# Nanobody against peptide-methionine (R)-S-oxide reductase: swaps at the interface

Target, peptide-methionine (R)-S-oxide reductase: MPDSDNTNTAKSEQDWKRELSPNQFKVLREHATEYPGTSPLNDEKRQGVYRCAGCGQPLYASDTKYESGSGWPSFWEPIAGAVETSTDHKLAYPRTEVHCANCKGHLGHVFDDGPQPTGKRYCMNGIAMTFVPSGKSG

Starting binder, a nanobody numbered straight along its chain: QVQLQESGGGLVQPGGSLRLSCAASGSSSLGDFVGWYRQVPGKERELVATITDDGSTNFADSARGRFTISRGNAKNTVYLQMNNLKPEDTAVYYCWSLEVSRRGEQTWGQGTQVTVSS

Predicted starting complex, target first:
Amino acid sequence: MPDSDNTNTAKSEQDWKRELSPNQFKVLREHATEYPGTSPLNDEKRQGVYRCAGCGQPLYASDTKYESGSGWPSFWEPIAGAVETSTDHKLAYPRTEVHCANCKGHLGHVFDDGPQPTGKRYCMNGIAMTFVPSGKSG
Amino acid sequence: QVQLQESGGGLVQPGGSLRLSCAASGSSSLGDFVGWYRQVPGKERELVATITDDGSTNFADSARGRFTISRGNAKNTVYLQMNNLKPEDTAVYYCWSLEVSRRGEQTWGQGTQVTVSS
């Protein structure tokens, strides 16, 4: 059965290439990982929302962001329902891959070495997200 | 606690238009991100459109060019204008509001049915 039956959730890879920067495409669609320490989102401290750079879905509220020392933007909890996981076999041992629940774009990985209350570290490629500060115009 | 009420759904012919409205009840206002998701039975809810406090919009591909989203002046309402409707737009449409300052607390409306007959 062709995927055209669910056209509202499917975008072609050519459409993604047209809409995303090359580095965004490599991460979101080709599962690349940013080099650590390179994302300006590591230093983002304002209240706001991190949303998927592919589809705009809100992924993380700033209240769950923390400094992990890893060199990537890190969160201890996603917005409910915003992300999904799969098993990633690219390394010698499995990792838990995290992707946007809406557009299925690759975001990063989740580990069990995070802080309370969840114990989780959602280790995200900053280029896969955009930040929208909360607050008033002016 | 934001409580959300949708209106404007219904039955429409292909090519027709509907305007969905969502209002926060009482003295409540909508959160920092607001918008619309839709759900076909047996499938996960999917994003249709969002709008931020400052008016920035985002649309799913299926909606881009056909739908527009706006907030009311008092920021307690959100509207989805749906034009050139197609049978694949048939779904329950949920108003949605996200409050950043409570770990991304989400509030969902009860949903309004949109049916595009073919």

Every structure and every outcome below is computed; no experiment has yet checked any of them.

## V100→L

V100 sits in CDR3, the third binding loop, and its small hydrophobic side chain rests against target G48 and V49. The swap keeps the hydrophobic character and adds bulk.

Carrying V100→L, the binder is predicted to be impaired in binding relative to the parent sequence, which stays as it was. L100 still covers G48 and V49 and also reaches target A61 and S134. More contact does not help here, perhaps because the larger side chain fits less comfortably.

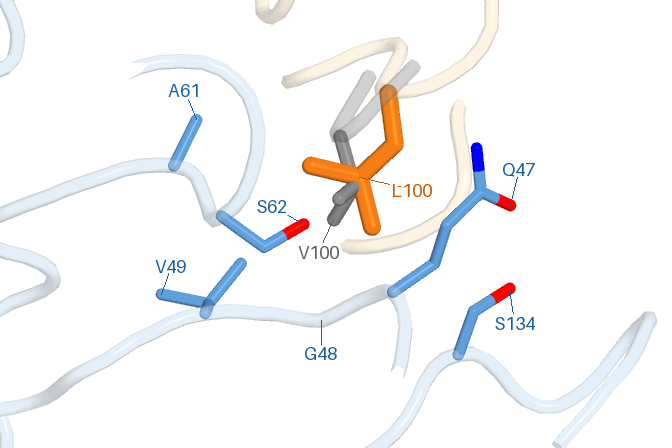
Close-up of V100→L near target residues G48, V49, A61 and S134, with the old side chain gray, the new one orange and the target's residues blue. Each close-up shows one of several predicted models, with close polar atoms joined by dashes; the text counts only contacts that most of the models share.

## N58→Y

N58, in CDR2, uses its side chain to hydrogen-bond the backbone of target C55. Tyrosine is larger and aromatic but still polar at its tip.

Adding N58→Y to the binder should make binding no different, and the parent sequence is kept. Y58 holds the bond to C55 and adds packing on target R51 and G56. Nearby, binder T50 now bonds R51, while D53 and D54 rest on target K136 and G135. The contacts don't explain why these additions bring no predicted gain.

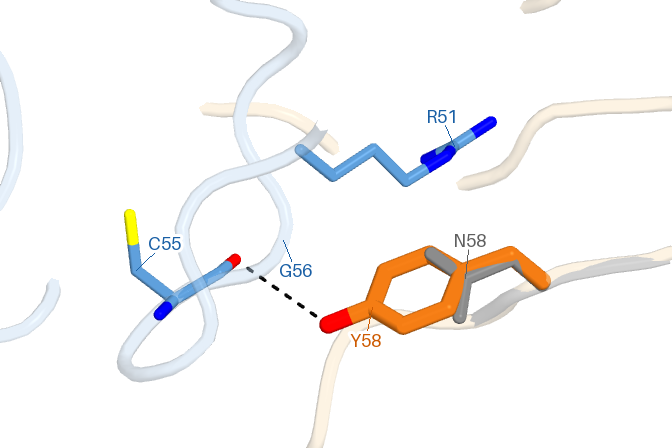
Close-up of N58→Y, the old binder laid onto the new pose, with target residues R51, C55 and G56.

## R103→Q

R103, in CDR3, lies over target T64 and W76 and forms a salt bridge with target E77. Glutamine is polar but carries no charge.

The interaction made by the R103→Q design is predicted to lose strength against the parent sequence, which remains in place. Q103 packs on target D63, T64 and W76, but the salt bridge is gone. Losing a positive charge beside an acidic residue is the likely reason.

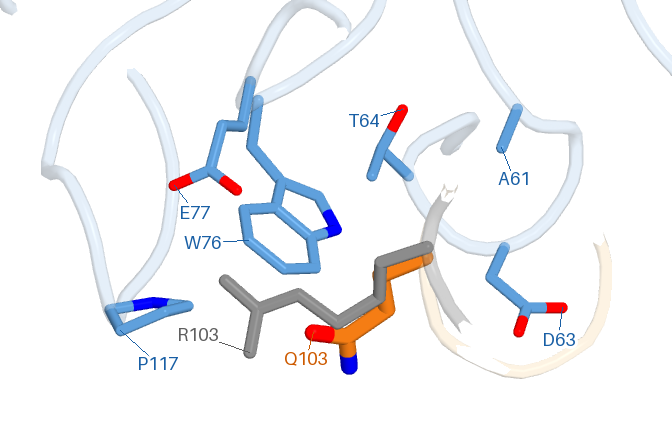
Close-up of R103→Q, with target residues D63, T64, W76 and E77 among those drawn.

## F33→A

F33, in CDR1, packs its aromatic ring against target V49 and V132. Alanine leaves only a small stub in its place.

When F33→A is introduced, the complex with the target is predicted to be weaker, so F33 stays. A33 has only a faint contact with V49, and the whole binder shifts its placement. The likely cause is the loss of a large hydrophobic surface facing two valines.

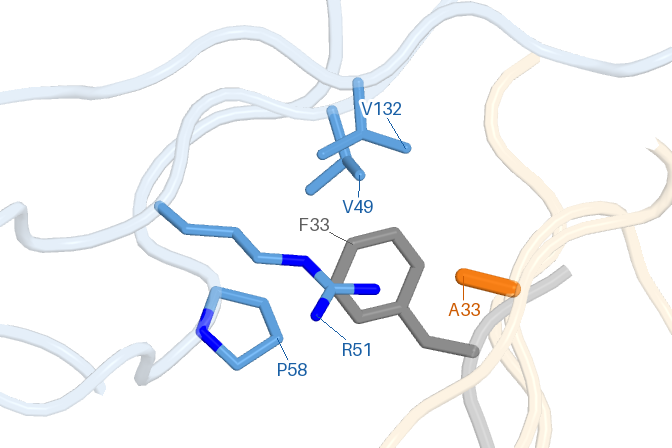
Close-up of F33→A, with target residues V49, R51, P58 and V132.

## V100→A/S101→N

Two neighbors in CDR3 change together. V100 packs on target G48 and V49; S101 only brushes target D63. One swap trims a hydrophobic side chain, the other lengthens a polar one.

Carrying V100→A/S101→N, the binder is predicted to be improved in binding relative to the parent sequence, and both swaps are carried forward. A100 touches its surroundings only lightly, N101 hydrogen-bonds target Q47, and binder R103 now also packs on D63. Relief of crowding at 100 and the new polar contact at 101 are both plausible reasons, but this design cannot separate them.

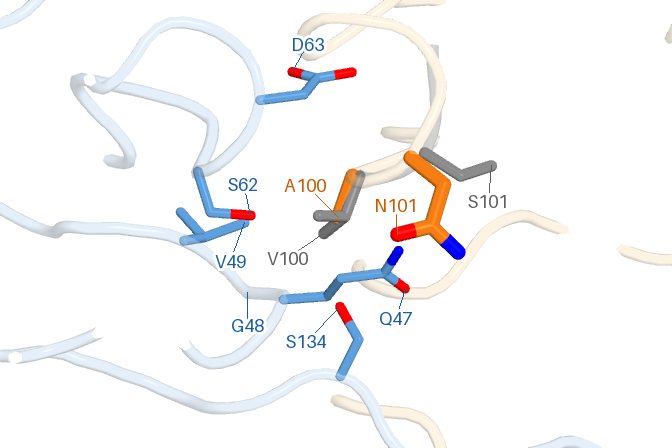
Close-up of V100→A/S101→N, with target residues Q47, G48, V49, D63 and S134 among those drawn.

## Q106→Y

Q106, late in CDR3, packs on target I79, and its side chain hydrogen-bonds the backbone of target A80. Tyrosine brings a bulky ring in place of a slimmer amide.

Adding Q106→Y to the binder should make binding much weaker, so Q106 is retained. The prediction no longer settles on a reliable placement, leaving no new contacts to read. The ring may simply be too large for the space glutamine occupies.

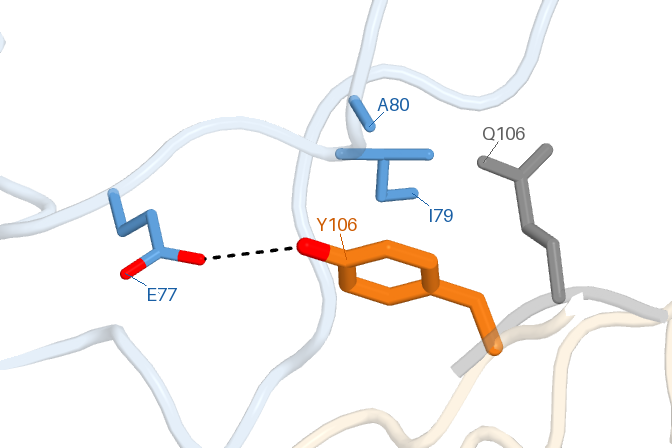
Close-up of Q106→Y, with target residues E77, I79 and A80.

## T50→Y

T50, in CDR2, makes only a glancing contact with target R51. Tyrosine extends much further and carries both an aromatic ring and a hydroxyl.

The interaction made by the T50→Y design is predicted to gain a great deal of strength over the parent sequence, and Y50 joins A100 and N101 in it. Y50 hydrogen-bonds R51 and the backbone of target G56, and also packs on G56. A side chain that is both large and polar seems well suited to this spot.

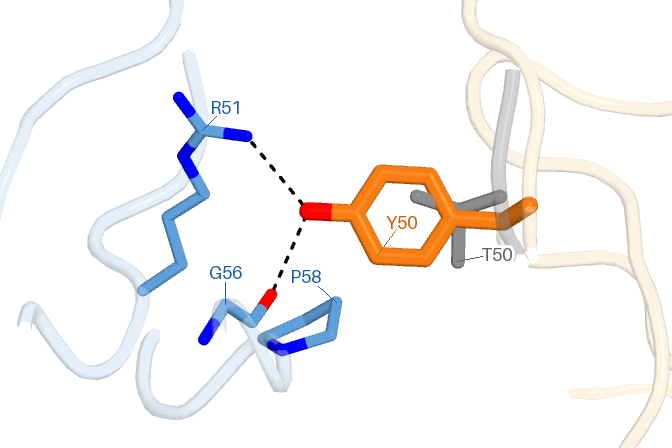
Close-up of T50→Y, with target residues R51, G56 and P58.

## N58→F

Position 58 is revisited, now with Y50 in the binder. N58 still hydrogen-bonds the backbone of target C55; phenylalanine offers a ring without any polar group.

When N58→F is introduced, the complex with the target is predicted to be much weaker, and N58 stays. F58 packs on C55 and G56 but cannot replace the hydrogen bond. That loss is a likely reason, and it agrees with N58→Y, which kept the bond and held its predicted strength.

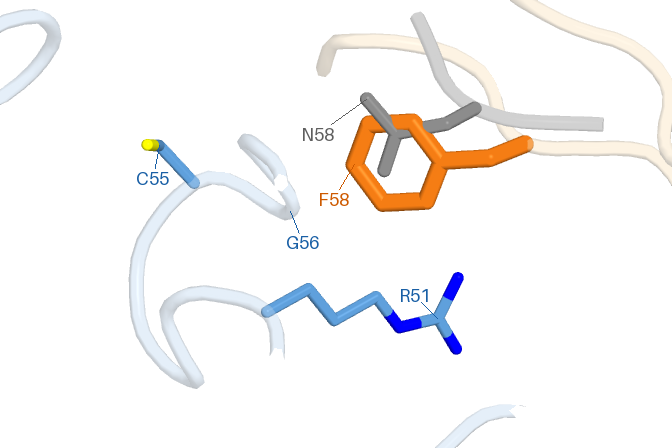
Close-up of N58→F, with target residues R51, C55 and G56.

## D32→F/D53→W

D32, in CDR1, lightly touches target S134, and D53, in CDR2, has no steady partner. Both acidic side chains give way to large aromatic ones.

Carrying D32→F/D53→W, the binder is predicted to be severely impaired in binding relative to the parent sequence, which is unchanged. No dependable placement emerges. Two exposed hydrophobic rings in place of two charges may be poorly tolerated, though the slight original contacts do not explain so large a loss, and the swaps cannot be told apart.

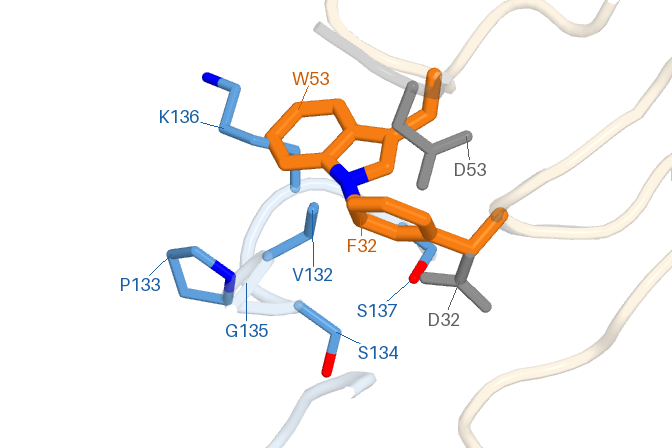
Close-up of D32→F/D53→W, the variant laid onto the earlier design's pose, with target residues V132, S134 and K136 among those drawn.

## Y50→T/G104→A

Y50 bonds target R51 and the backbone of G56 and packs on G56. G104, in CDR3, just grazes target A61 and I79. The first swap restores the starting threonine; the second adds a methyl group.

Adding Y50→T/G104→A to the binder should make binding much weaker, so neither is kept. The binder's position becomes uncertain. Losing tyrosine's reach probably matters, since T50→Y alone gave a large predicted gain; what G104→A adds is unknown.

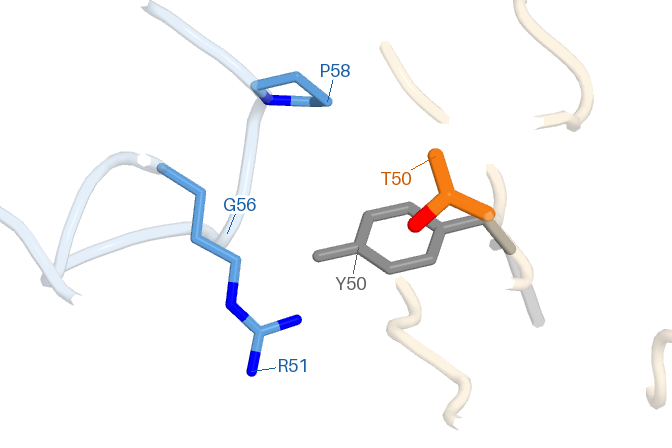
Close-up of the Y50→T swap, with target residues R51, G56 and P58.

## D32→F/Y50→F

D32 again has only its light touch on target S134, while Y50 holds R51 and G56. Phenylalanine at 50 keeps the ring but drops the hydroxyl.

The interaction made by the D32→F/Y50→F design is predicted to lose much of its strength against the parent sequence, which stands. No trustworthy contacts can be read. F50 cannot make tyrosine's side-chain hydrogen bonds, a likely part of the loss, but D32→F may contribute too.

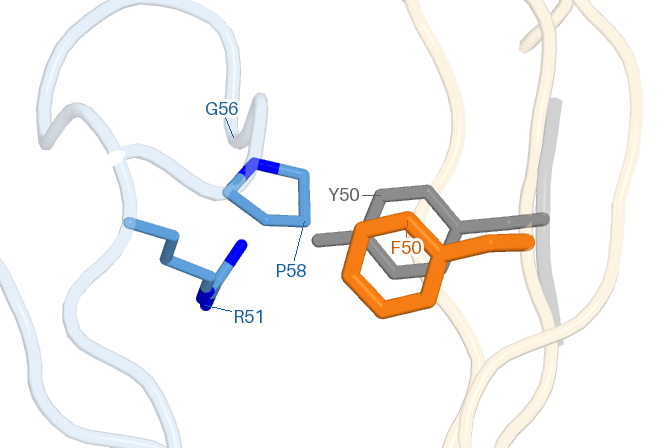
Close-up of the Y50→F swap, with target residues R51, G56 and P58.

## N101→S

N101 now makes only slight contact with target Q47 and D63. This swap brings back the starting serine, with A100 and Y50 still present.

When N101→S is introduced, the complex with the target is predicted to be no different, and N101 is kept. S101 touches the same two residues just as lightly. Either small polar side chain seems to serve, which hints that A100 mattered more in the earlier paired gain, though Y50 was absent then.

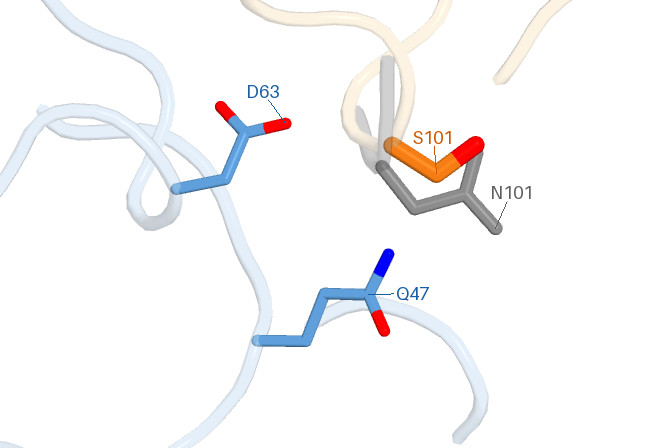
Close-up of N101→S, with target residues Q47 and D63.

## Y50→L/G104→S

Y50 keeps its bonds to target R51 and G56, and G104 its faint contact with A61 and I79. Leucine is hydrophobic and has no ring; serine adds a small polar group.

Carrying Y50→L/G104→S, the binder is predicted to be badly impaired in binding relative to the parent sequence, which is retained. Its placement cannot be trusted. Leucine cannot hydrogen-bond through its side chain, which may explain part of the loss; the share due to G104→S stays open.

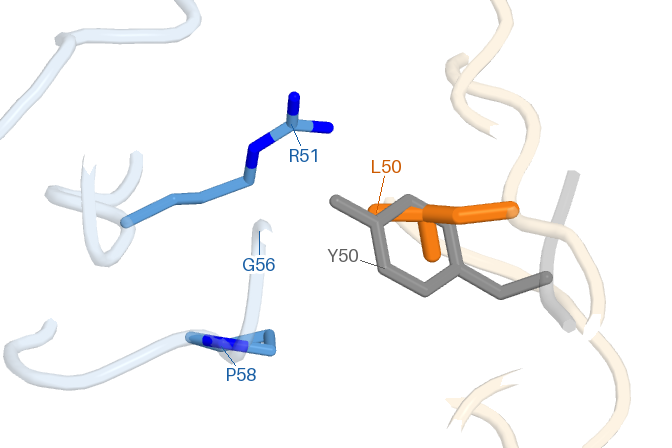
Close-up of the Y50→L swap, with target residues R51, G56 and P58.

## R102→H

R102, in CDR3, comes only marginally into contact with target D63. Histidine is smaller and mostly uncharged at neutral pH.

Adding R102→H to the binder should make binding much weaker, so R102 stays. No clear placement is found. Weakening a positive charge near an acidic residue could hurt, but so slight a contact does not account for the size of the effect.

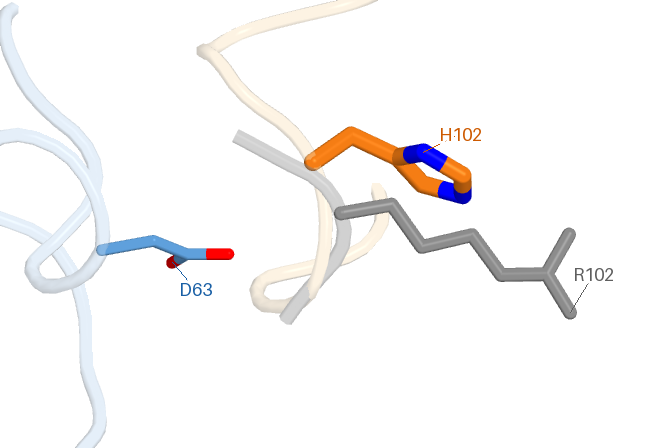
Close-up of R102→H, the variant laid onto the earlier design's pose, with target residue D63.

## W96→F

W96, in CDR3, lays its broad aromatic side chain on target P58. Phenylalanine is also aromatic, but smaller.

The interaction made by the W96→F design is predicted to lose much of its strength against the parent sequence, and W96 remains. The binder no longer has a well-defined position. Aromatic character alone appears insufficient; tryptophan's greater size is probably needed to cover the proline.

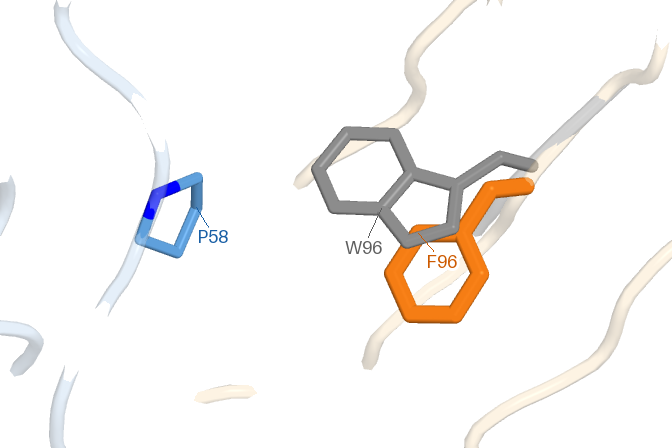
Close-up of W96→F, the variant laid onto the earlier design's pose, with target residue P58.

## D32→W/L98→V

D32 skims target S134, while L98, in CDR3, packs on target P58 and I79. One swap exchanges a charge for a large ring; the other shortens a hydrophobic side chain.

When D32→W/L98→V is introduced, the complex with the target is predicted to be much weaker, and both swaps are dropped. No firm placement results. Valine may fill the space beside P58 and I79 less well, but the effect of D32→W cannot be separated from it.

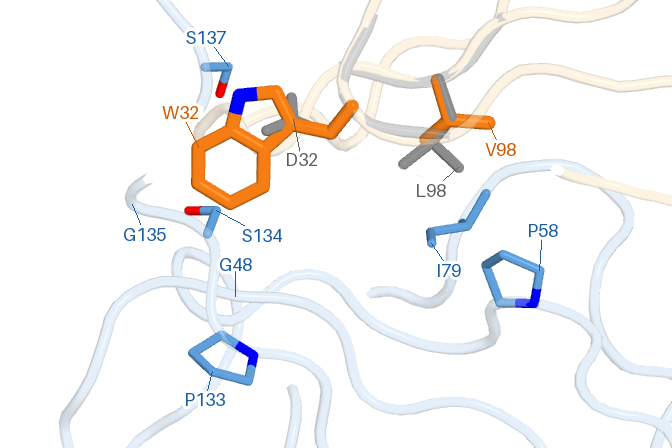
Close-up of D32→W/L98→V, the variant laid onto the earlier design's pose, with target residues P58, I79 and S134 among those drawn.

## The best design

The best design carries T50→Y/V100→A/S101→N and is predicted to bind far more tightly than the starting binder.

Final binder: QVQLQESGGGLVQPGGSLRLSCAASGSSSLGDFVGWYRQVPGKERELVAYITDDGSTNFADSARGRFTISRGNAKNTVYLQMNNLKPEDTAVYYCWSLEANRRGEQTWGQGTQVTVSS

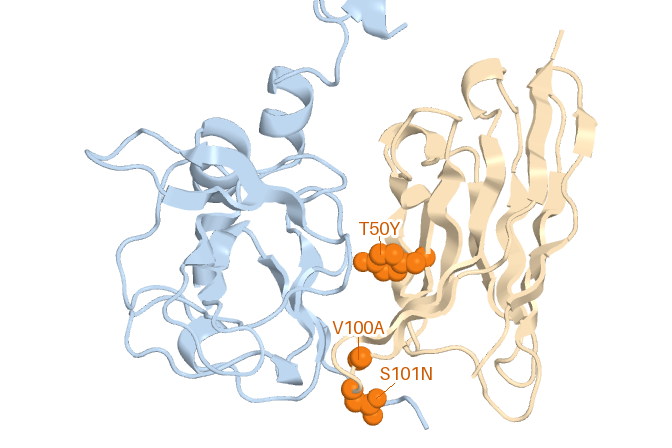
The whole final complex, with the target pale blue, the binder pale orange and the side chains that differ from the start shown as orange spheres.

## What this target wants from a binder

The predictions favor a large side chain with a hydroxyl at 50, where tyrosine meets target R51 and G56. Threonine, phenylalanine and leucine all fared much worse there, though each was paired with another swap when it replaced tyrosine. At 58, they favor a side chain that can hydrogen-bond the backbone of C55: asparagine and tyrosine do, phenylalanine does not.

Hydrophobic patches on the target call for matching bulk: F33 against V49, P58 and V132, and W96 on P58. L98, on P58 and I79, probably belongs with them, but was tested only in a pair. Position 100 is the exception, where leucine is disfavored and alanine appears in the best design.

Charge matters at 103, where arginine faces target E77, and R102 is also best left alone, for reasons the contacts leave unclear. Q106 suits I79 and A80 better than a bulky tyrosine. Position 101 accepts serine or asparagine. The binder's D61 forms a salt bridge with target K11 and looks worth keeping, though no swap tested it. Large aromatics at 32 are best avoided, with the caution that they were never tried alone.